# A minibinder against a Chryseobacterium IPExxxVDY family protein

The surface this binder covers is built mostly from strands and loops, with hydrophobic side chains set among polar and charged ones. It belongs to an IPExxxVDY family protein from Chryseobacterium, and the sequence shown may be a single domain.

Target: MEDFYLSKKLDNDQIINTLSEVFSDLTVFYCDLNNDQPEKLNLDNPNHIIFNTQEDFGIQEFSFVISIYRTPDTYHEQRQLYLGKIFSDKYKIRTLVPFTKPDEPNEPYYDIVFENGKTYLTDDSDIDFSNKTGVIKILKEYDLPVIKFDEKAEFIDH

Starting binder, 75 residues: GELKSSSKAVLNRFHPKGAKVDLEEDVERTEELLESLSLSDVKERIKKALMEEYGVEEPFANRIAEILVMILRFD

Structure prediction before any mutation:
């Protein structure tokens, strides 16, 4: 599954359209636990993927969450980064993606922020998620490796 | 990538402050509950267990429980 955070709410149709453009061989369904499963959703079809959203969760500036399920079982962290950048660029918004720095694999407080075509390494250790206080710290502009996925959300290795 | 591996990865992501608890028993218990209860009822049981047994704050317990049920039911 993938989780990534937006600075602005998007409508379900915007998210469906974006995910369908990026993963053009997949069929995208909105599905949450509070509603009946979509009638056309077929769990035996590996090309059927699901998303849902949550408002007012996490960091105040990045409180809209998109969660994606039924994507390929590998490269979930890279797929989050790929989508975070795409949504930031397309909608002219800030996005935040949980990130594990390769040289600090046990450090849980890093995030990548995408904004205005730029990529930042950030630290969320001062955030109090329950009281919605604290400030995310921009550490530096960060160089990510090139990350690409095909029309079925499979990782393109190069 | 099995369903259990994805569930463990999600649980580890949402335990940011060194609470690396072995949740394998909770994953297996979730699978058993899905056989007999509604998805909403399973989520609420998991949420309460996370709060009561591991001291997870409610917003995170709610989010973890939702993700876990979504993975086990649909993924």
């Amino acid at each position: 599954m993938e989780d990534f955070y937006l600075s602005k709410k998007l409508d379900n149709d915007q998210i469906i359209n974006t995910l369908s453009e990026v993963f053009s061989d997949l069929t995208v369904f909105y599905c949450d636990l509070n509603n009946d499963q979509p009638e056309k959703l077929n769990l035996d079809n590996p090309n059927h993927i699901i998303f849902n959203t949550q408002e007012d969760f996490g960091i105040q500036e990045f409180s809209f969450v998109i969660s994606i399920y039924r994507t390929p079982d590998t490269y979930h962290e890279q797929r989050q980064l790929y989508l975070g950048k795409i949504f930031s660029d397309k909608y002219k918004i800030r996005t935040l993606v949980p990130f594990t720095k390769p040289d600090e694999p046990n450090e849980p407080y890093y995030d990548i922020v995408f904004e205005n075509g730029k990529t930042y390494l950030t630290d969320d250790s001062d955030i109090d998620f329950s009281n919605k206080t604290g400030v995310i710290k921009i550490l530096k502009e960060y160089d990510l490796p090139v990350i690409k996925f095909d029309e079925k959300a499979e990782f393109i290795d190069h | 990538g099995e369903l259990k591996s994805s569930s463990k990865a999600v649980l580890n992501r949402f335990h940011p402050k060194g609470a690396k608890v072995d949740l394998e028993e909770d994953v297996e218990r979730t699978e058993e509950l899905l056989e007999s209860l509604s998805l909403s009822d399973v989520k609420e049981r998991i949420k309460k267990a996370l709060m009561e047994e591991y001291g997870v704050e409610e917003p995170f317990a709610n989010r973890i429980a939702e993700i876990l049920v979504m993975i086990l039911r649909f993924d």

All structures and binding effects here come from calculation rather than experiment. Each mutant is compared with the parent sequence, meaning the best design so far, and mutations are always in the binder.

## Helix 4 and the C-terminus

Q: What does F60E, in helix 4, do?

A: Predicted affinity is about the same, so the parent sequence stays. Phenylalanine rests against target F57 and F129, while glutamate keeps only F129, and binder R63 loses its hydrogen bond to target Q54. The aromatic ring appears dispensable.

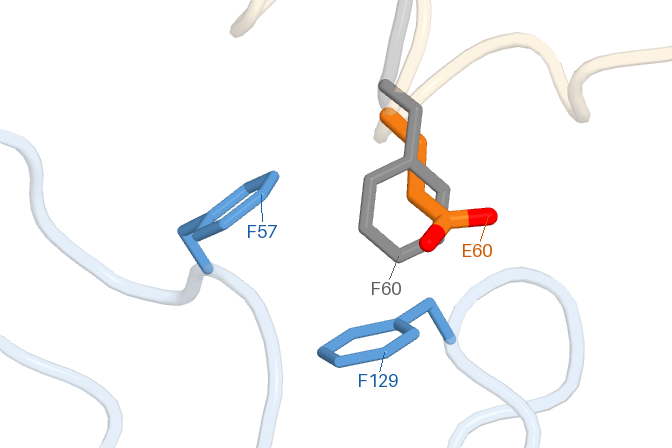
F60E beside target F57 and F129, with the old side chain gray, the new one orange and target residues blue. The close-ups each come from a single predicted structure, whose polar contacts are dashed; some don't hold up in repeat predictions, and the text doesn't count them.

Q: How does M70F, further along that helix, fare?

A: Predicted affinity decreases, and methionine stays. It touches target L33 and Y69, to which phenylalanine adds C31, I50 and N52. However, the binder shifts, separating its I71 from target M1 and its F74 from target C31. In this parent sequence, the rigid ring may fit at its neighbors' expense.

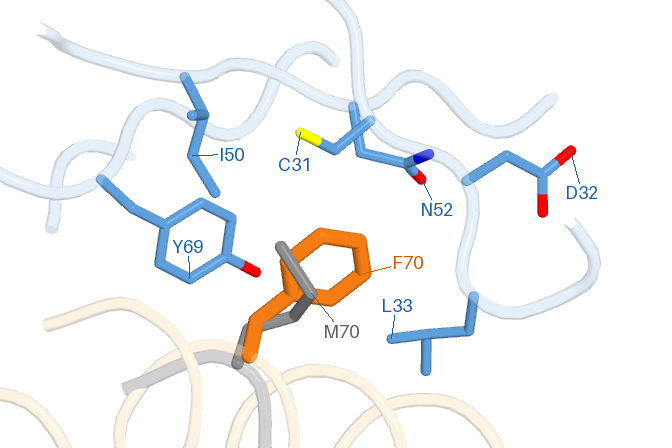
M70F among target C31, L33, I50, N52 and Y69.

Q: What about D75S, at the last residue?

A: The predicted effect is neutral, and the mutation is set aside. Aspartate hydrogen-bonds to the backbone of target R70 but lies near the negative target D73. Serine only grazes R70, so losing a bond and relieving repulsion may cancel.

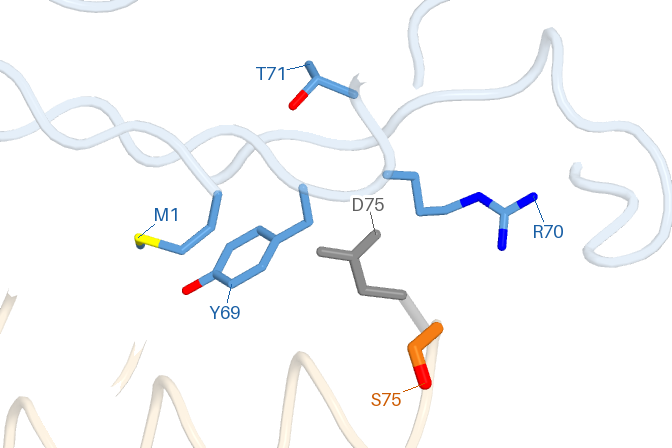
D75S near target Y69, R70 and T71.

Q: Does R63V, in helix 4, change anything?

A: Predicted binding holds level, and arginine is retained. Valine gives up a salt bridge to target D3 and hydrogen bonds to Q54 and S67, though it contacts Q54 and F57. The binder moves and its R13 pairs with D3 instead, which may compensate.

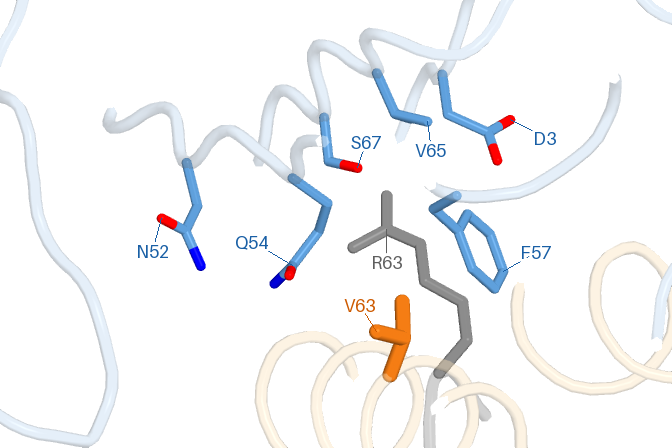
R63V with target D3, Q54, F57 and S67.

## Helix 1 and the binder's loops

Q: What follows from P16Q, in helix 1?

A: Predicted affinity increases greatly, and this mutant becomes the parent sequence. Proline hardly reaches target P108 and Y109, whereas glutamine settles against P108. Binder K4 now touches target D73, and S5 and S6 form backbone hydrogen bonds with it, although binder I71 leaves target M1. Proline cannot donate a helical hydrogen bond, so replacing it plausibly helps seat the helix.

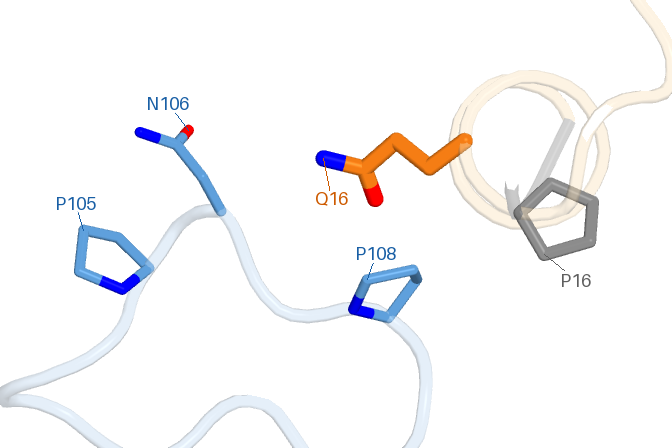
P16Q beside target P105, N106 and P108.

Q: How is E57K, a charge reversal in a loop, received?

A: The calculation has no clear preference, so glutamate stays. Its hydrogen bond to target S130 becomes simple packing with lysine, suggesting that the sign of the charge matters little here.

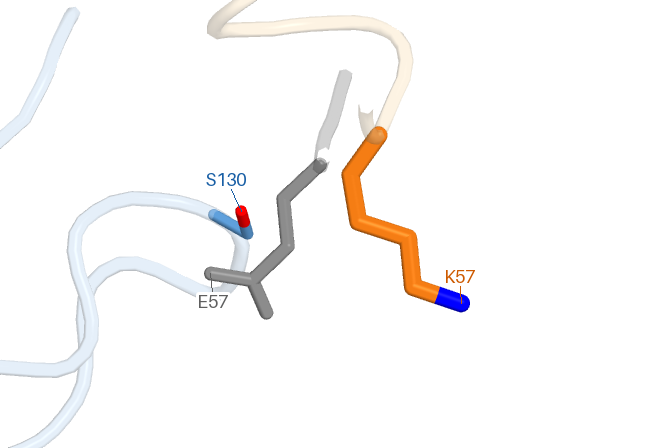
E57K next to target S130.

Q: And D75G, back at the C-terminus?

A: This mutant is predicted to bind much more weakly and is dropped. Aspartate lies against target R70, which glycine scarcely reaches, and binder K4, S5 and S6 all lose target D73. Serine was tolerated before those contacts formed, so the cost may reflect glycine's flexibility, the changed parent sequence, or both.

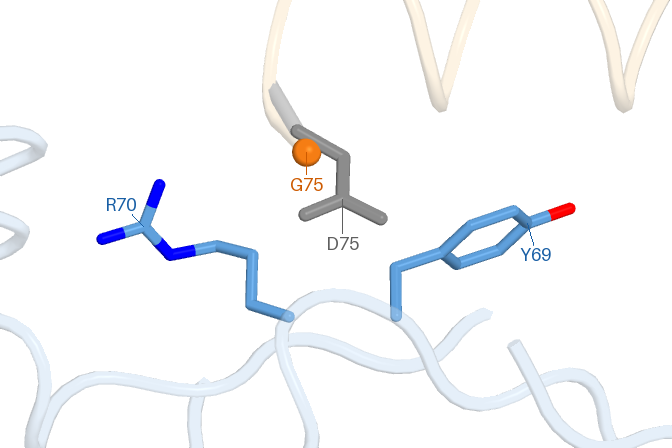
D75G with target Y69 and R70.

## The middle helices and helix 4

Q: What if K43T, in helix 3, accompanies R63V?

A: The pair is strongly disfavored by the calculation, and neither is kept. Threonine loses most of lysine's contact with target L33, and valine again forfeits arginine's polar bonds. Binder R13 pairs with target D3, while the N-terminal contacts with target D73 disappear. R63V was neutral only in an earlier parent sequence, so neither mutation can be singled out.

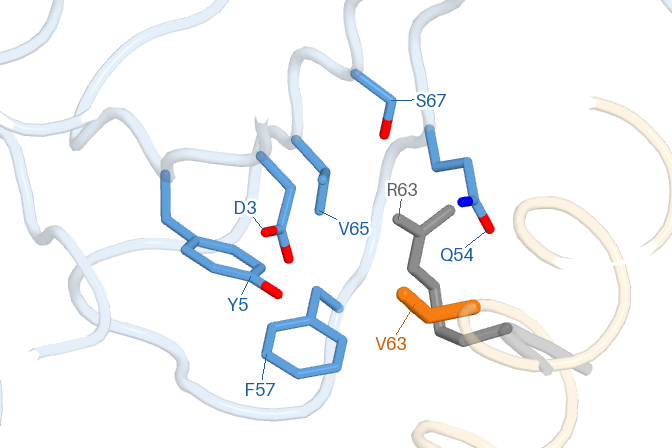
R63V amid target D3, Y5, Q54, F57 and S67.

Q: Where does L39M, also in helix 3, lead?

A: Predicted affinity hardly moves, and leucine remains. Both side chains lean on target L33, as suits hydrophobic residues of similar size.

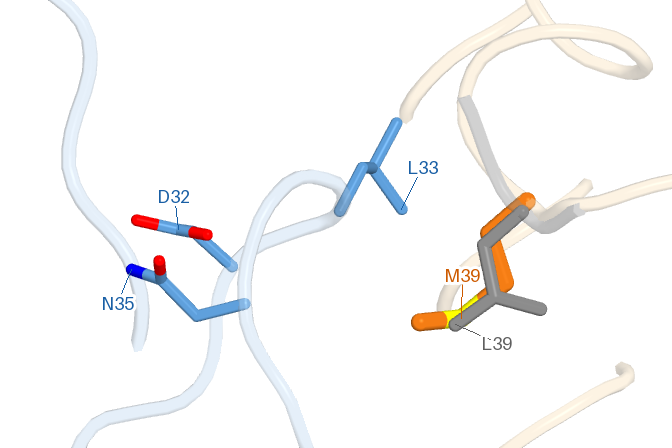
L39M near target D32, L33 and N35.

Q: What comes of E66V, in helix 4?

A: It is predicted to improve binding and joins the parent sequence. Valine keeps glutamate's contact with target L33 but loses its hydrogen bond to N52. Meanwhile, binder S40 gains a backbone-to-backbone hydrogen bond with L33. A compact nonpolar side chain may suit this leucine and let its loop approach helix 3.

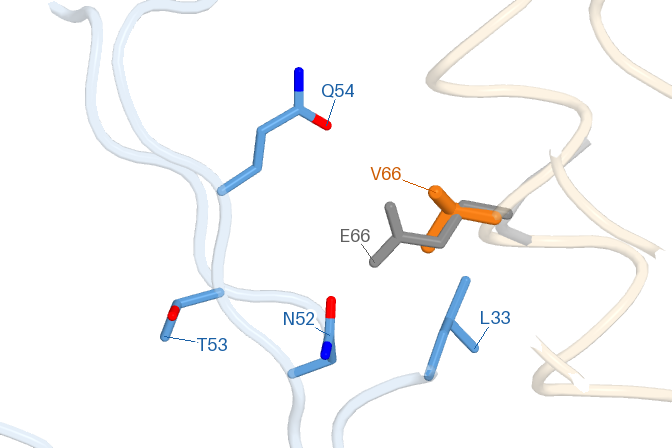
E66V with target L33, N52 and Q54.

Q: How do D26M, in helix 2, and I71S, in helix 4, fare together?

A: The predicted effect is positive, and both are carried forward. Position 26 makes no lasting target contact before or after. Serine only brushes target M1 and Y69, where isoleucine sat against Y69, and binder D75 now reaches Y69 and hydrogen-bonds to the backbone of target R70. The smaller residue may make room for the C-terminus, but neither mutation is tested alone.

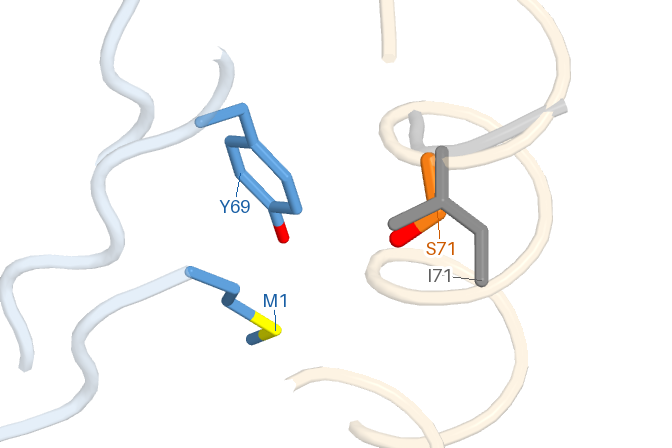
I71S beside target M1 and Y69.

## The target-facing side of helix 4

Q: Does the hydroxyl added by F60Y matter?

A: Predicted binding is much the same, so phenylalanine stays. Tyrosine holds target F129 but loses F57, again suggesting that touching both rings is optional.

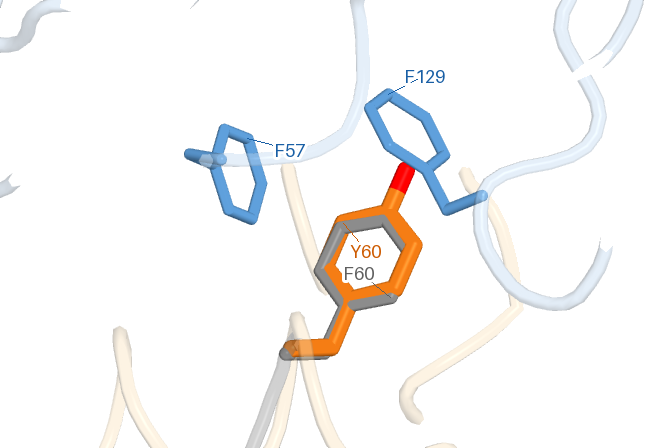
F60Y with target F57 and F129.

Q: Then what about the short, charged side chain of F60D?

A: The calculation rates it about equal, and the parent sequence stands. Aspartate leaves both target phenylalanines and finds no stable partner. Binder R63 gains a hydrogen bond to target Y5, while binder K17 loses one to the backbone of target P108. Position 60 itself seems to contribute little.

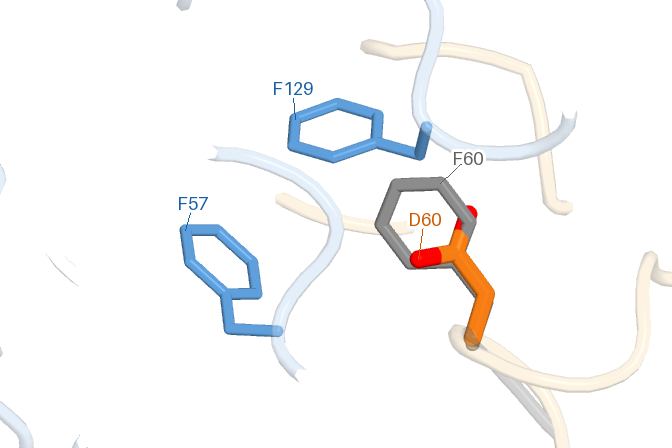
F60D shown with target F57 and F129.

Q: How does M70F behave in the current parent sequence?

A: This time predicted affinity is essentially unchanged, and methionine is retained. It already reaches target C31, L33, I50, N52 and Y69. Phenylalanine adds D32, while binder V66 loses L33. The ring's cost apparently depends on its surroundings, and it offers no advantage in either setting.

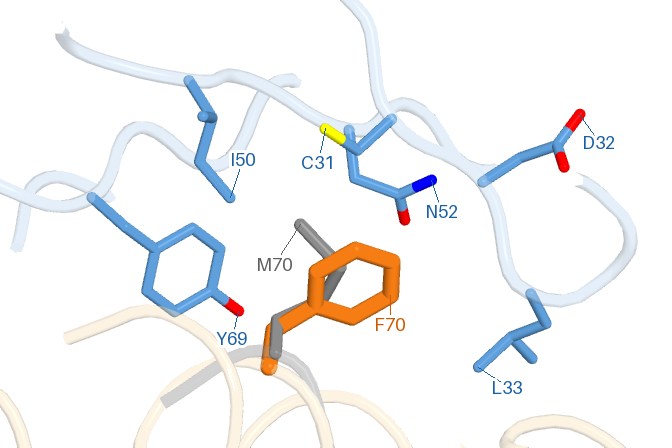
M70F among target C31, D32, L33, I50, N52 and Y69.

## The two ends of the binder

Q: What happens with V10H, in helix 1, plus S71V?

A: Together they are predicted to impair binding and are discarded. Histidine keeps valine's contacts with target M1 and D3 and adds a hydrogen bond to Q80, but binder S6 loses its packing against M1. Binder V71 meets target Y69 as binder D75 leaves it. This fits competition for space at Y69, although histidine could equally be responsible.

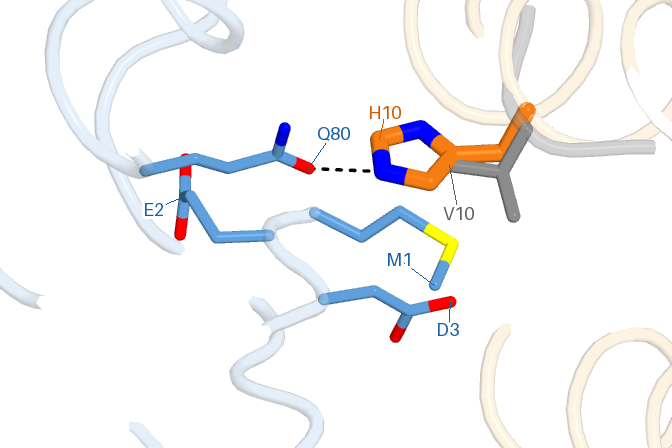
V10H near target M1, D3 and Q80.

Q: What does the bulky D75W do?

A: The predicted effect is negligible, so aspartate stays. Tryptophan keeps target Y69 and R70 and adds M1, perhaps offsetting the lost hydrogen bond to the R70 backbone.

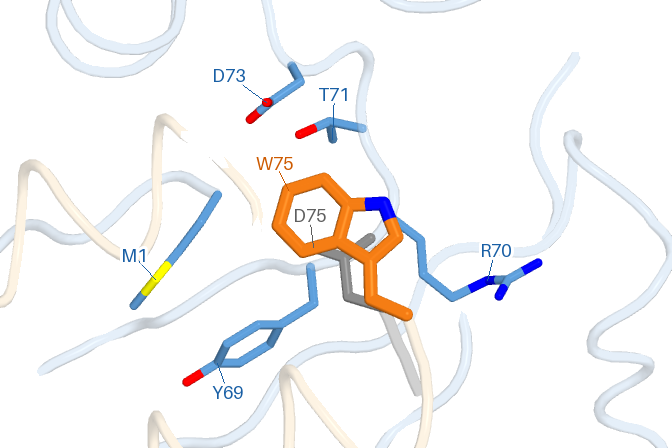
D75W with target M1, Y69 and R70.

## The whole interface

The best design carries P16Q, D26M, E66V and I71S, and is predicted to bind much more tightly than the start.

Final binder: GELKSSSKAVLNRFHQKGAKVDLEEMVERTEELLESLSLSDVKERIKKALMEEYGVEEPFANRIAVILVMSLRFD

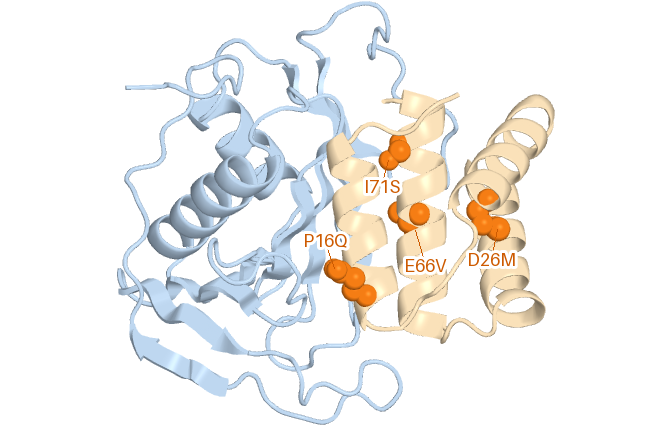
The final complex, with the target pale blue, the binder pale orange and side chains that differ from the start as orange spheres.

The predictions favor a binder that holds two regions. In helix 1, glutamine is preferred to proline at position 16, with binder residues 4 to 6 engaging target D73. Positive side chains suit the nearby acids in the model: binder R13 pairs with target D111 and D124, and binder K17 with D124, though neither is varied here.

The second region is largely hydrophobic. Binder L39, K43, V66, V69 and M70 surround target L33, while binder M70 and F74 cover target C31 and I50. The calculation favors nonpolar valine over glutamate at 66, and a small serine at 71 in combination with M26. Binder positions 57 and 60 tolerate the changes tried.

The predictions argue against glycine at 75, K43T with R63V, and V10H with S71V, and give no reason to put phenylalanine at 70. Above all, they favor protecting the contacts between the binder's N-terminus and target D73, which appear with the largest gain and vanish in both of the largest losses.